Side-chain replacements in an antibody against a Wbl-type protein

A tyrosine in a long loop was the most distinctive residue of this site, with acidic side chains preceding it and a leucine-bearing helix following. The target was a 4Fe-4S Wbl-type domain-containing protein from Allocatelliglobosispora scoriae, possibly just one domain of it, and the binder was an antibody Fv. All structures and binding outcomes here were computed, and none was measured.

Target sequence: MTDLSHPTKPPFDLADPPEDPPEACVDPVMWATARELLAEHEPVDGVCESCETTYLPCAGRLLADGGLQTACGVTAPTEEFWTHLMRIKAKKKAG

Starting antibody: VH: QVQLVQSGAEVKKPGASVKVSCETSGYTLTSDTASWVRQAPGHGLEWMGWISSKRGRTNYAQKLQGRVTMTTDTSTSTAYMELRSLRSDDTAVYYCARRNVDDNDKLYWGQGTLVTVSS VL: DIQMTQSPSSVSASVGDRVTITCRASQGIFLGVAWFQHKPGKAPKLLIYAAKTLQSGVPSRFSGSGSGTDFTLTISSLQPEDFATYYCQQHYSRHPTFGQGTRLEIK

Predicted structure:
Amino acid sequence: MTDLSHPTKPPFDLADPPEDPPEACVDPVMWATARELLAEHEPVDGVCESCETTYLPCAGRLLADGGLQTACGVTAPTEEFWTHLMRIKAKKKAG
Amino acid sequence: QVQLVQSGAEVKKPGASVKVSCETSGYTLTSDTASWVRQAPGHGLEWMGWISSKRGRTNYAQKLQGRVTMTTDTSTSTAYMELRSLRSDDTAVYYCARRNVDDNDKLYWGQGTLVTVSS
Amino acid sequence: DIQMTQSPSSVSASVGDRVTITCRASQGIFLGVAWFQHKPGKAPKLLIYAAKTLQSGVPSRFSGSGSGTDFTLTISSLQPEDFATYYCQQHYSRHPTFGQGTRLEIK
């Protein structure tokens, strides 16, 4: 089912990711961080309040999806990903 | 089928205000968001802002802060955009786009409203 | 605000051709790009969101790619109804911005 040496497809449904990390997860801390981001950016009445947008998926949801995949080795984390993650987390902290 | 009908074309002088309406046709929306986009002649699309009808929450483009007000009237399922202190470079076709959070989360567009600002 | 720069400004092509339009962001925007089609006298139409995701009801000949600052819209085989102006838009920041547009004209 999964090829952990060269994964090209996530070992979970991106539309409905599990709460707990799947067995293929190699970075549970990233998984937890991405799950938290997913919850923080859940739209309410068509608005993501954290991103202040009606255009969905918002930046925070996109980063959460990337984090879940990174946690399972589907993609490698990049400096860009980390930069955006830190910016999004700092924005939440300030608001 | 949801359709959005915008108010008719307007001609205004510099310094005046304009209020463009965007009414849902086909059925009554119970909650949605409305975004406004404009296009000046010879130019591309420009995002103006949005309003969330249920929460009354707004977010406006920085260049329009202080000149624009977006509102909704849920009893008539109508979104409004008012632009004040008009300048000639506000001449454009104004579009509303609405997203019903209860119905497929699809983006619907109005037909556009030409606003001409001239002396 | 984040600036979006499209290239080319216009392209002349024939039915059946493959067309590629690019968009560059002034800073990294991850996957926060959408592509719109706009025809005279009609409202804009969303084609692609999240850089690569095809909007429901949009033909599969349209595709998007890219991440970070460089993004591409590709039409694999032009149809007569595809002649229009195309815009990228970033939705990463709280103040979305459009590219200046690319006119796709019949050759």

Antibody residues carry H: for the heavy chain or L: for the light, numbered sequentially along each, while target residues have no prefix. At the start, the heavy chain faced the loop around Asp45, Glu49 and Glu52, and the light chain met Tyr55 and the helical surface around Leu62 and His84. Each mutant was built on and compared with the baseline, the best design up to that point.

Mutant 1. H:S53M replaced a CDR-H2 serine that had no consistent contact with the target. The computed effect was neutral, and the baseline stood. Methionine did not engage the target either, so its added hydrophobic surface apparently had nothing to rest against.

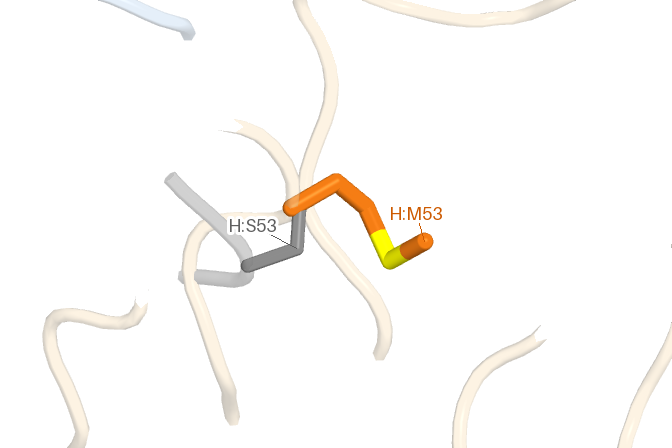
H:S53M is shown with no target residue near enough to draw; close-ups use gray for the old side chain, orange for the new and blue for the target. Each close-up shows one of several predicted models, with close polar atoms joined by dashes; some don't hold up in repeat predictions, and the text doesn't count them.

Mutant 2. H:S52F put an aromatic ring in place of a CDR-H2 serine that grazed Asp45 and Val47. This was computed to be strongly unfavorable and was discarded. The complex could no longer be modelled reliably, perhaps because the space beside the target loop was too tight for phenylalanine.

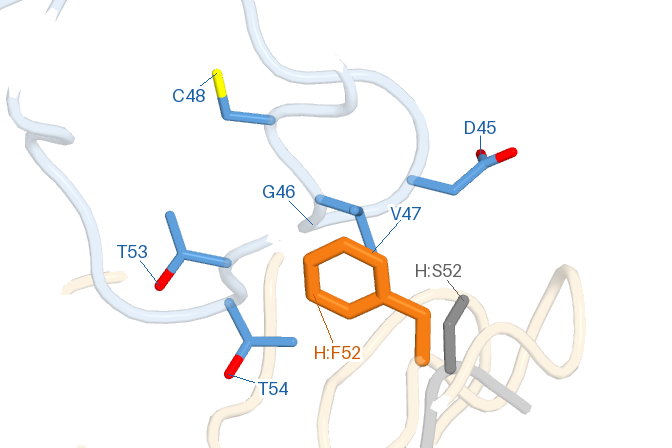
H:S52F is laid onto the baseline's pose, near Asp45, Val47 and Thr54.

Mutant 3. L:I29V shortened a CDR-L1 residue that brushed His84, and L:R94K altered a CDR-L3 arginine paired with Glu52. Together they were computed to make little difference, so neither was kept. Valine lost the marginal contact, while lysine preserved the salt bridge, suggesting that either positive side chain could serve Glu52.

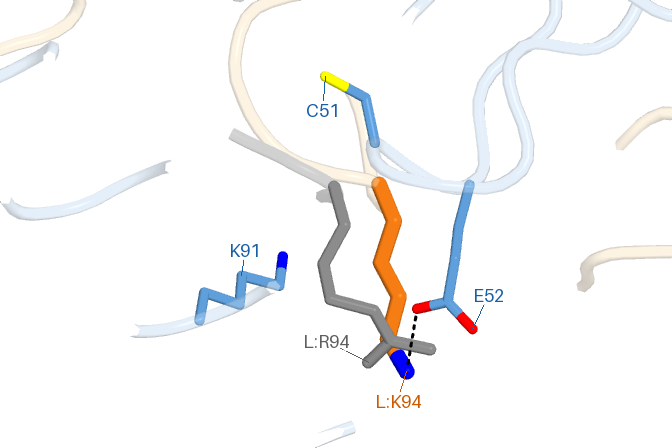
L:R94K is shown with Cys51, Glu52 and Lys91.

Mutant 4. L:F30L and L:G32D both fell in CDR-L1. The phenylalanine had nestled among Leu62, Leu63, Phe81 and His84, its backbone hydrogen-bonded to Glu80, and the glycine had only skimmed Leu62. The pair was computed to be unfavorable and was dropped. Leucine retained only His84, and aspartate lay against Ala59. Poorer coverage of this hydrophobic patch, a charge placed beside it, or both could explain the decline.

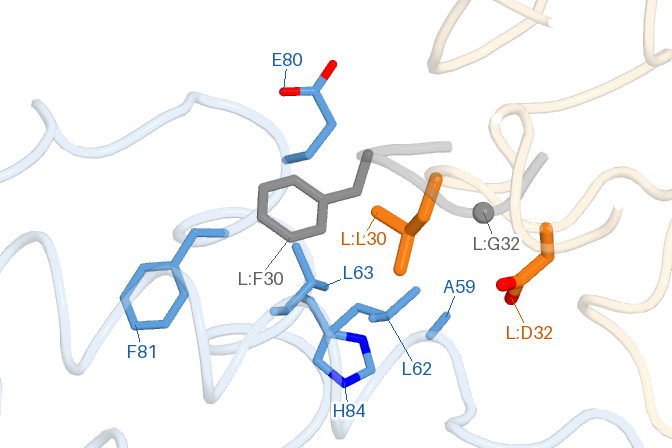
L:F30L and L:G32D are shown with Ala59, Leu62, Leu63, Phe81 and His84.

Mutant 5. H:R99F changed a CDR-H3 arginine in slight contact with Thr54, and L:I29H changed the isoleucine near His84. The combination was computed to be highly unfavorable, leaving the baseline in place. No dependable binding arrangement emerged. Either new ring might have disturbed its loop, but the blame could not be assigned.

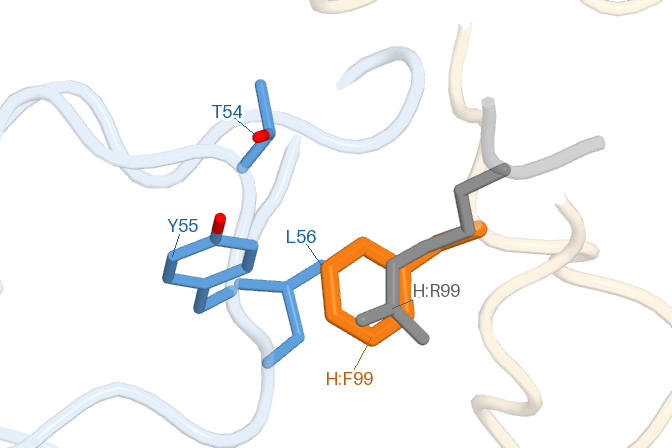
H:R99F is shown with Thr54, Tyr55 and Leu56.

Mutant 6. H:S31N replaced a CDR-H1 serine that did not regularly reach the target, and L:L31K replaced a CDR-L1 leucine at the fringe of Leu62. The result was computed to be favorable and became the baseline. H:Asn31 rested against Asp45 and hydrogen-bonded to it, while the lysine remained peripheral. H:Arg99 gained a hydrogen bond to the Thr54 backbone, although H:Arg55 lost its salt bridge with Asp45. An amide suits a carboxylate partner, and added positive charge may suit this acidic site, but neither replacement was tested alone.

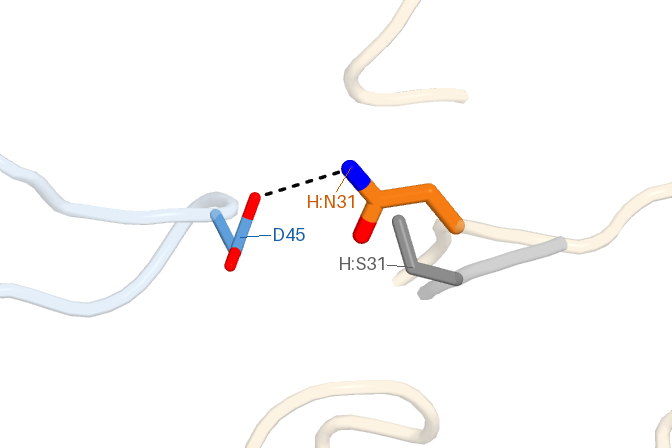
H:S31N is shown with Asp45.

Mutant 7. H:R57N exchanged a CDR-H2 arginine that formed a salt bridge with Glu49. Computed binding was essentially unchanged, and the arginine stayed. Asparagine gave up the bridge and merely brushed Val47. That ion pair may have been worth little, as is common when water competes for both charges.

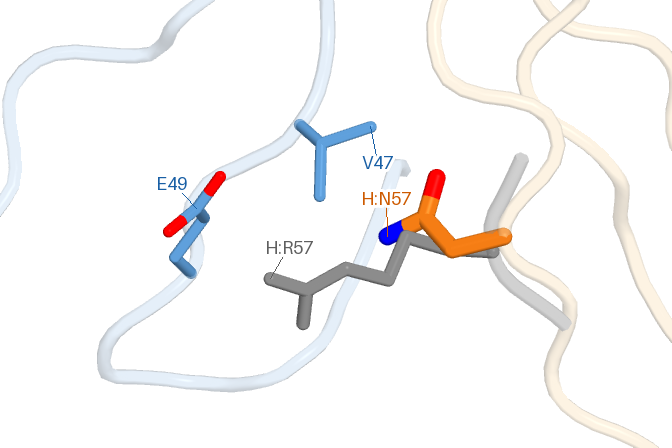
H:R57N is shown with Val47 and Glu49.

Mutant 8. L:A50Y enlarged a CDR-L2 alanine just within reach of Pro57 and Leu62. L:H91W enlarged a CDR-L3 histidine that leaned on Tyr55 and hydrogen-bonded to the Pro57 backbone. This mutant was computed to be unfavorable and was set aside. The tyrosine contacted Pro57 and Leu62 and bonded to the Pro57 backbone, whereas tryptophan kept only Tyr55. L:Tyr49 lost Pro57, and CDR-L1 lost backbone hydrogen bonds to Glu80 and His84. The larger rings may have won their contacts by displacing their neighbors.

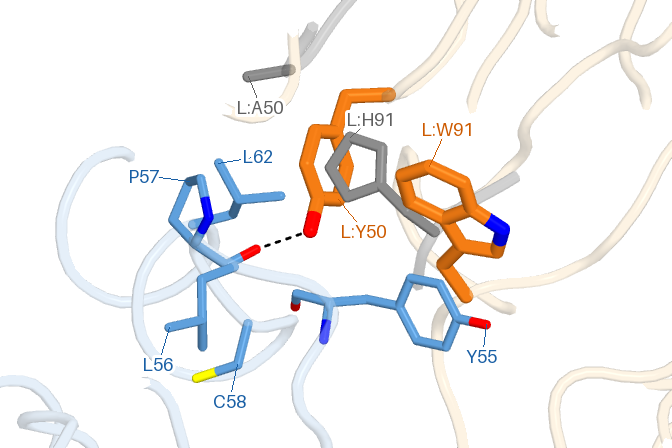
L:A50Y and L:H91W are shown with Tyr55, Pro57 and Leu62.

Mutant 9. L:G32V added a small branched side chain where glycine had scarcely met Leu62. Computed to be favorable, it was carried forward. Valine fitted against Ala59 and Leu62, and hydrogen bonds shifted elsewhere, including a new one from H:Trp50 to the Glu52 backbone. The gain belonged to this single replacement, which probably filled a small hydrophobic gap without the cost of burying a charge like the earlier aspartate's.

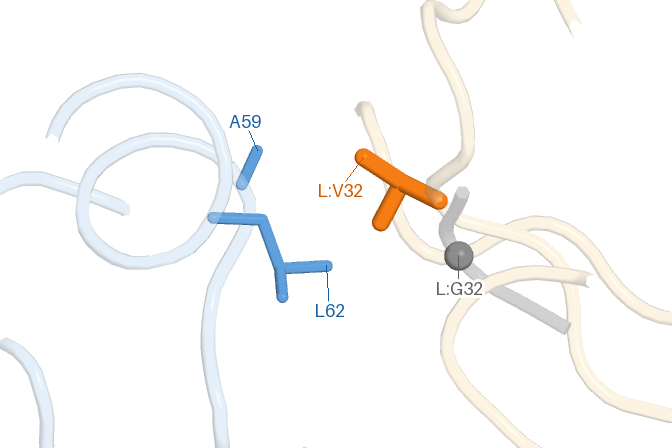
L:G32V is shown with Ala59 and Leu62.

Mutant 10. L:H91G removed the histidine side chain beside Tyr55 and Pro57, while L:R94K again altered the partner of Glu52. The outcome was computed to be about even, and the baseline was retained. Glycine hardly reached Tyr55 and lost the Pro57 hydrogen bond, while lysine maintained the salt bridge. L:Val32 now contacted Tyr55, which may have offset the missing ring.

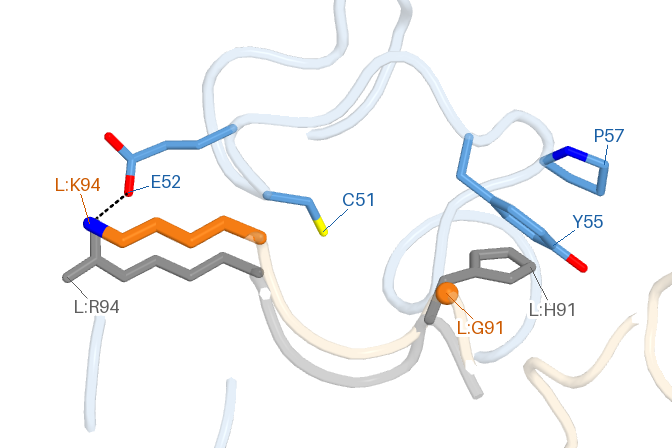
L:H91G and L:R94K are shown with Glu52, Tyr55 and Pro57.

Mutant 11. L:Y92P replaced a CDR-L3 tyrosine that lay against His84 and hydrogen-bonded to it, with its backbone bonded to the target's Lys91. The replacement was computed to be severely unfavorable and was rejected. Proline made only glancing contact with Cys51 and Ala59, and several heavy-chain contacts disappeared too. Losing the ring and hydroxyl probably removed an anchor, and proline's constrained backbone may also have distorted the loop.

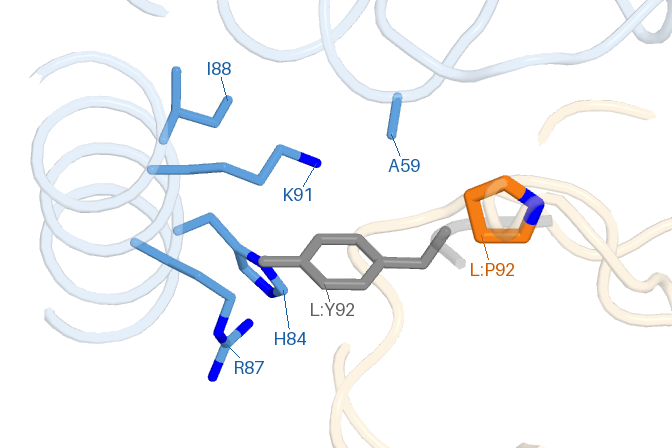
L:Y92P is shown with Ala59, His84, Arg87 and Lys91.

Mutant 12. H:K54Q neutralized a CDR-H2 lysine that formed a salt bridge with Asp45. L:F30Y added a hydroxyl to the ring then touching Leu62, Leu63, Glu80 and His84. These replacements were computed to be favorable together, giving a new baseline. Glutamine kept only a faint contact with Asp45, and H:Thr33 took over from H:Asn31 in hydrogen-bonding to that residue. L:Tyr30 contacted Leu62, Leu63, Phe81 and His84, with a backbone hydrogen bond to His84. Better seating of the ring or the rearrangement around Asp45 could have been responsible.

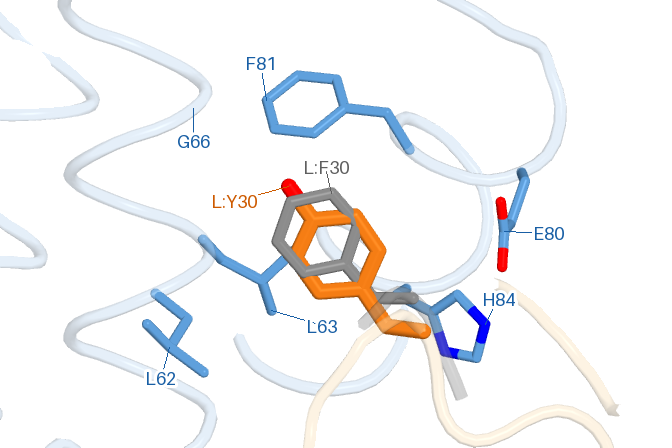
L:F30Y is shown with Leu62, Leu63, Glu80, Phe81 and His84.

Mutant 13. L:K31L and L:V32G restored starting residues, replacing the lysine at the edge of Leu62 and the valine against Ala59 and Leu62. The reversal was computed to be unfavorable and was not adopted. Both restored residues only skimmed Leu62, and H:Thr33 lost its hydrogen bonds to Asp45. Given mutant 9, reopening the gap at L:32 was the likelier cause, though the lysine may also have mattered.

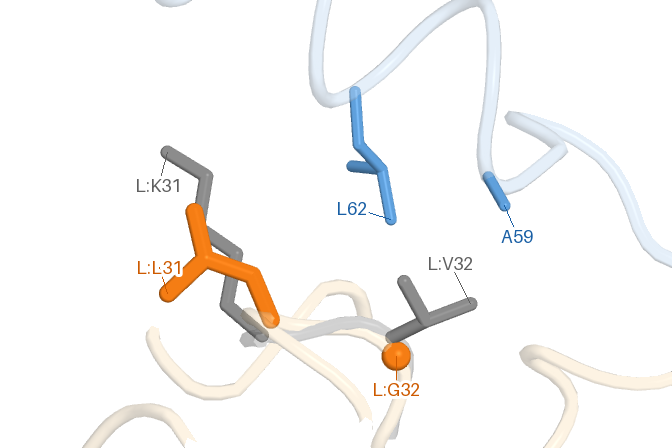
L:K31L and L:V32G are shown with Ala59 and Leu62.

Mutant 14. L:Y30F took the hydroxyl off the ring among Leu62, Leu63, Phe81 and His84, and L:R94K once more changed the arginine at Glu52. The baseline held, as the pair was computed to be unfavorable. Phenylalanine traded Phe81 for Glu80 and lost the backbone bond to His84, while lysine kept its salt bridge. Since L:R94K had appeared in two neutral mutants, losing the tyrosine was the more probable cause, although this was not isolated.

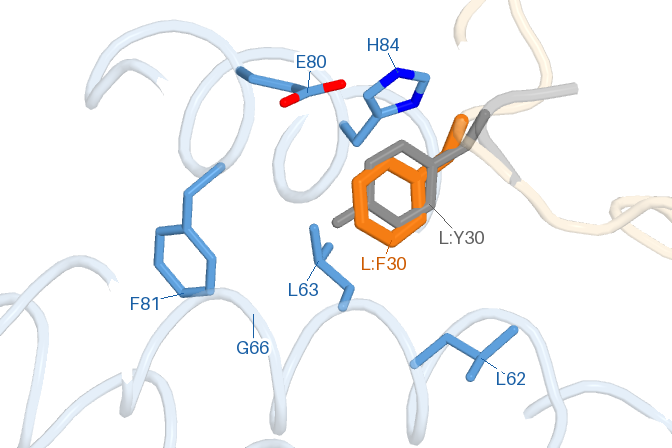
L:Y30F is shown with Leu62, Leu63, Glu80, Phe81 and His84.

Mutant 15. H:T33K replaced the CDR-H1 threonine that touched Val47 and hydrogen-bonded to the side chain and backbone of Asp45. It was computed to be unfavorable, so threonine remained. Lysine formed a salt bridge with Asp45 and still touched Val47, but the threonine's hydrogen bonds were gone, and L:Tyr30 lost Phe81 and His84. The longer side chain may have shifted the antibody, costing more than the ion pair supplied.

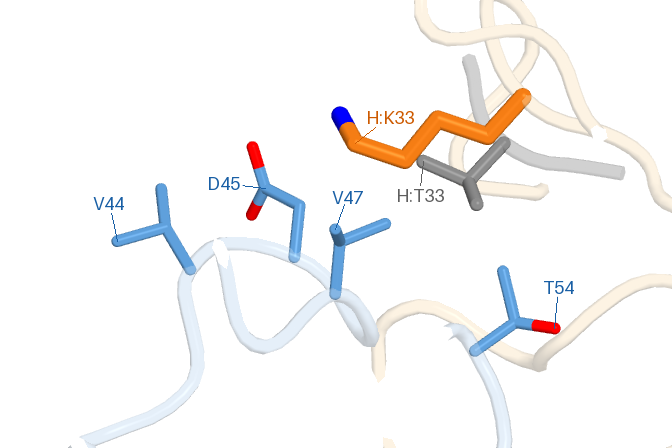
H:T33K is shown with Val44, Asp45, Val47 and Thr54.

The best design overall was mutant 12, carrying H:S31N, H:K54Q, L:F30Y, L:L31K and L:G32V. Its predicted binding was far better than that of the starting antibody, and its interface was modelled with confidence.

Final antibody: VH: QVQLVQSGAEVKKPGASVKVSCETSGYTLTNDTASWVRQAPGHGLEWMGWISSQRGRTNYAQKLQGRVTMTTDTSTSTAYMELRSLRSDDTAVYYCARRNVDDNDKLYWGQGTLVTVSS VL: DIQMTQSPSSVSASVGDRVTITCRASQGIYKVVAWFQHKPGKAPKLLIYAAKTLQSGVPSRFSGSGSGTDFTLTISSLQPEDFATYYCQQHYSRHPTFGQGTRLEIK

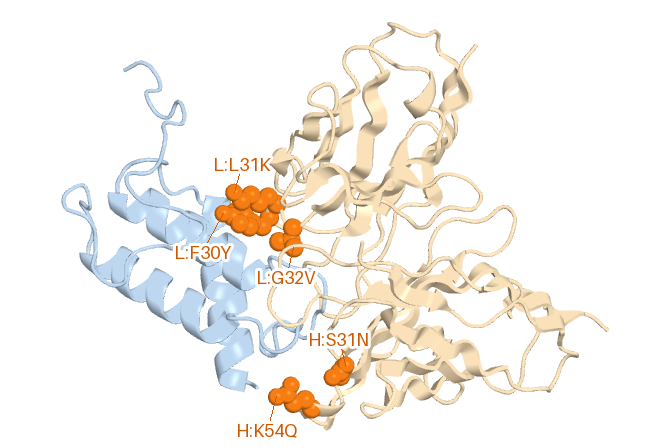
The final complex is shown with the target in pale blue, the antibody in pale orange and side chains differing from the start as orange spheres.

For this target, the predictions favored close coverage of the helical surface: an aromatic ring at L:30, probably best as tyrosine, a small hydrophobic valine at L:32 against Ala59 and Leu62, and tyrosine at L:92 against His84 and Arg87. Along the acidic loop, they favored a short hydrogen-bonding threonine at H:33 for Asp45, and were compatible with arginine or lysine at L:94 for Glu52. H:Trp50, H:Arg99 and the residues around Tyr55 also carried the modelled interface, though none was tested alone. Salt bridges from H:54 and H:57 appeared dispensable. The predictions argued against phenylalanine at H:52, lysine at H:33 and proline at L:92. They also disfavored three combinations: leucine at L:30 with aspartate at L:32, new rings at H:99 and L:29, and larger rings at L:50 and L:91.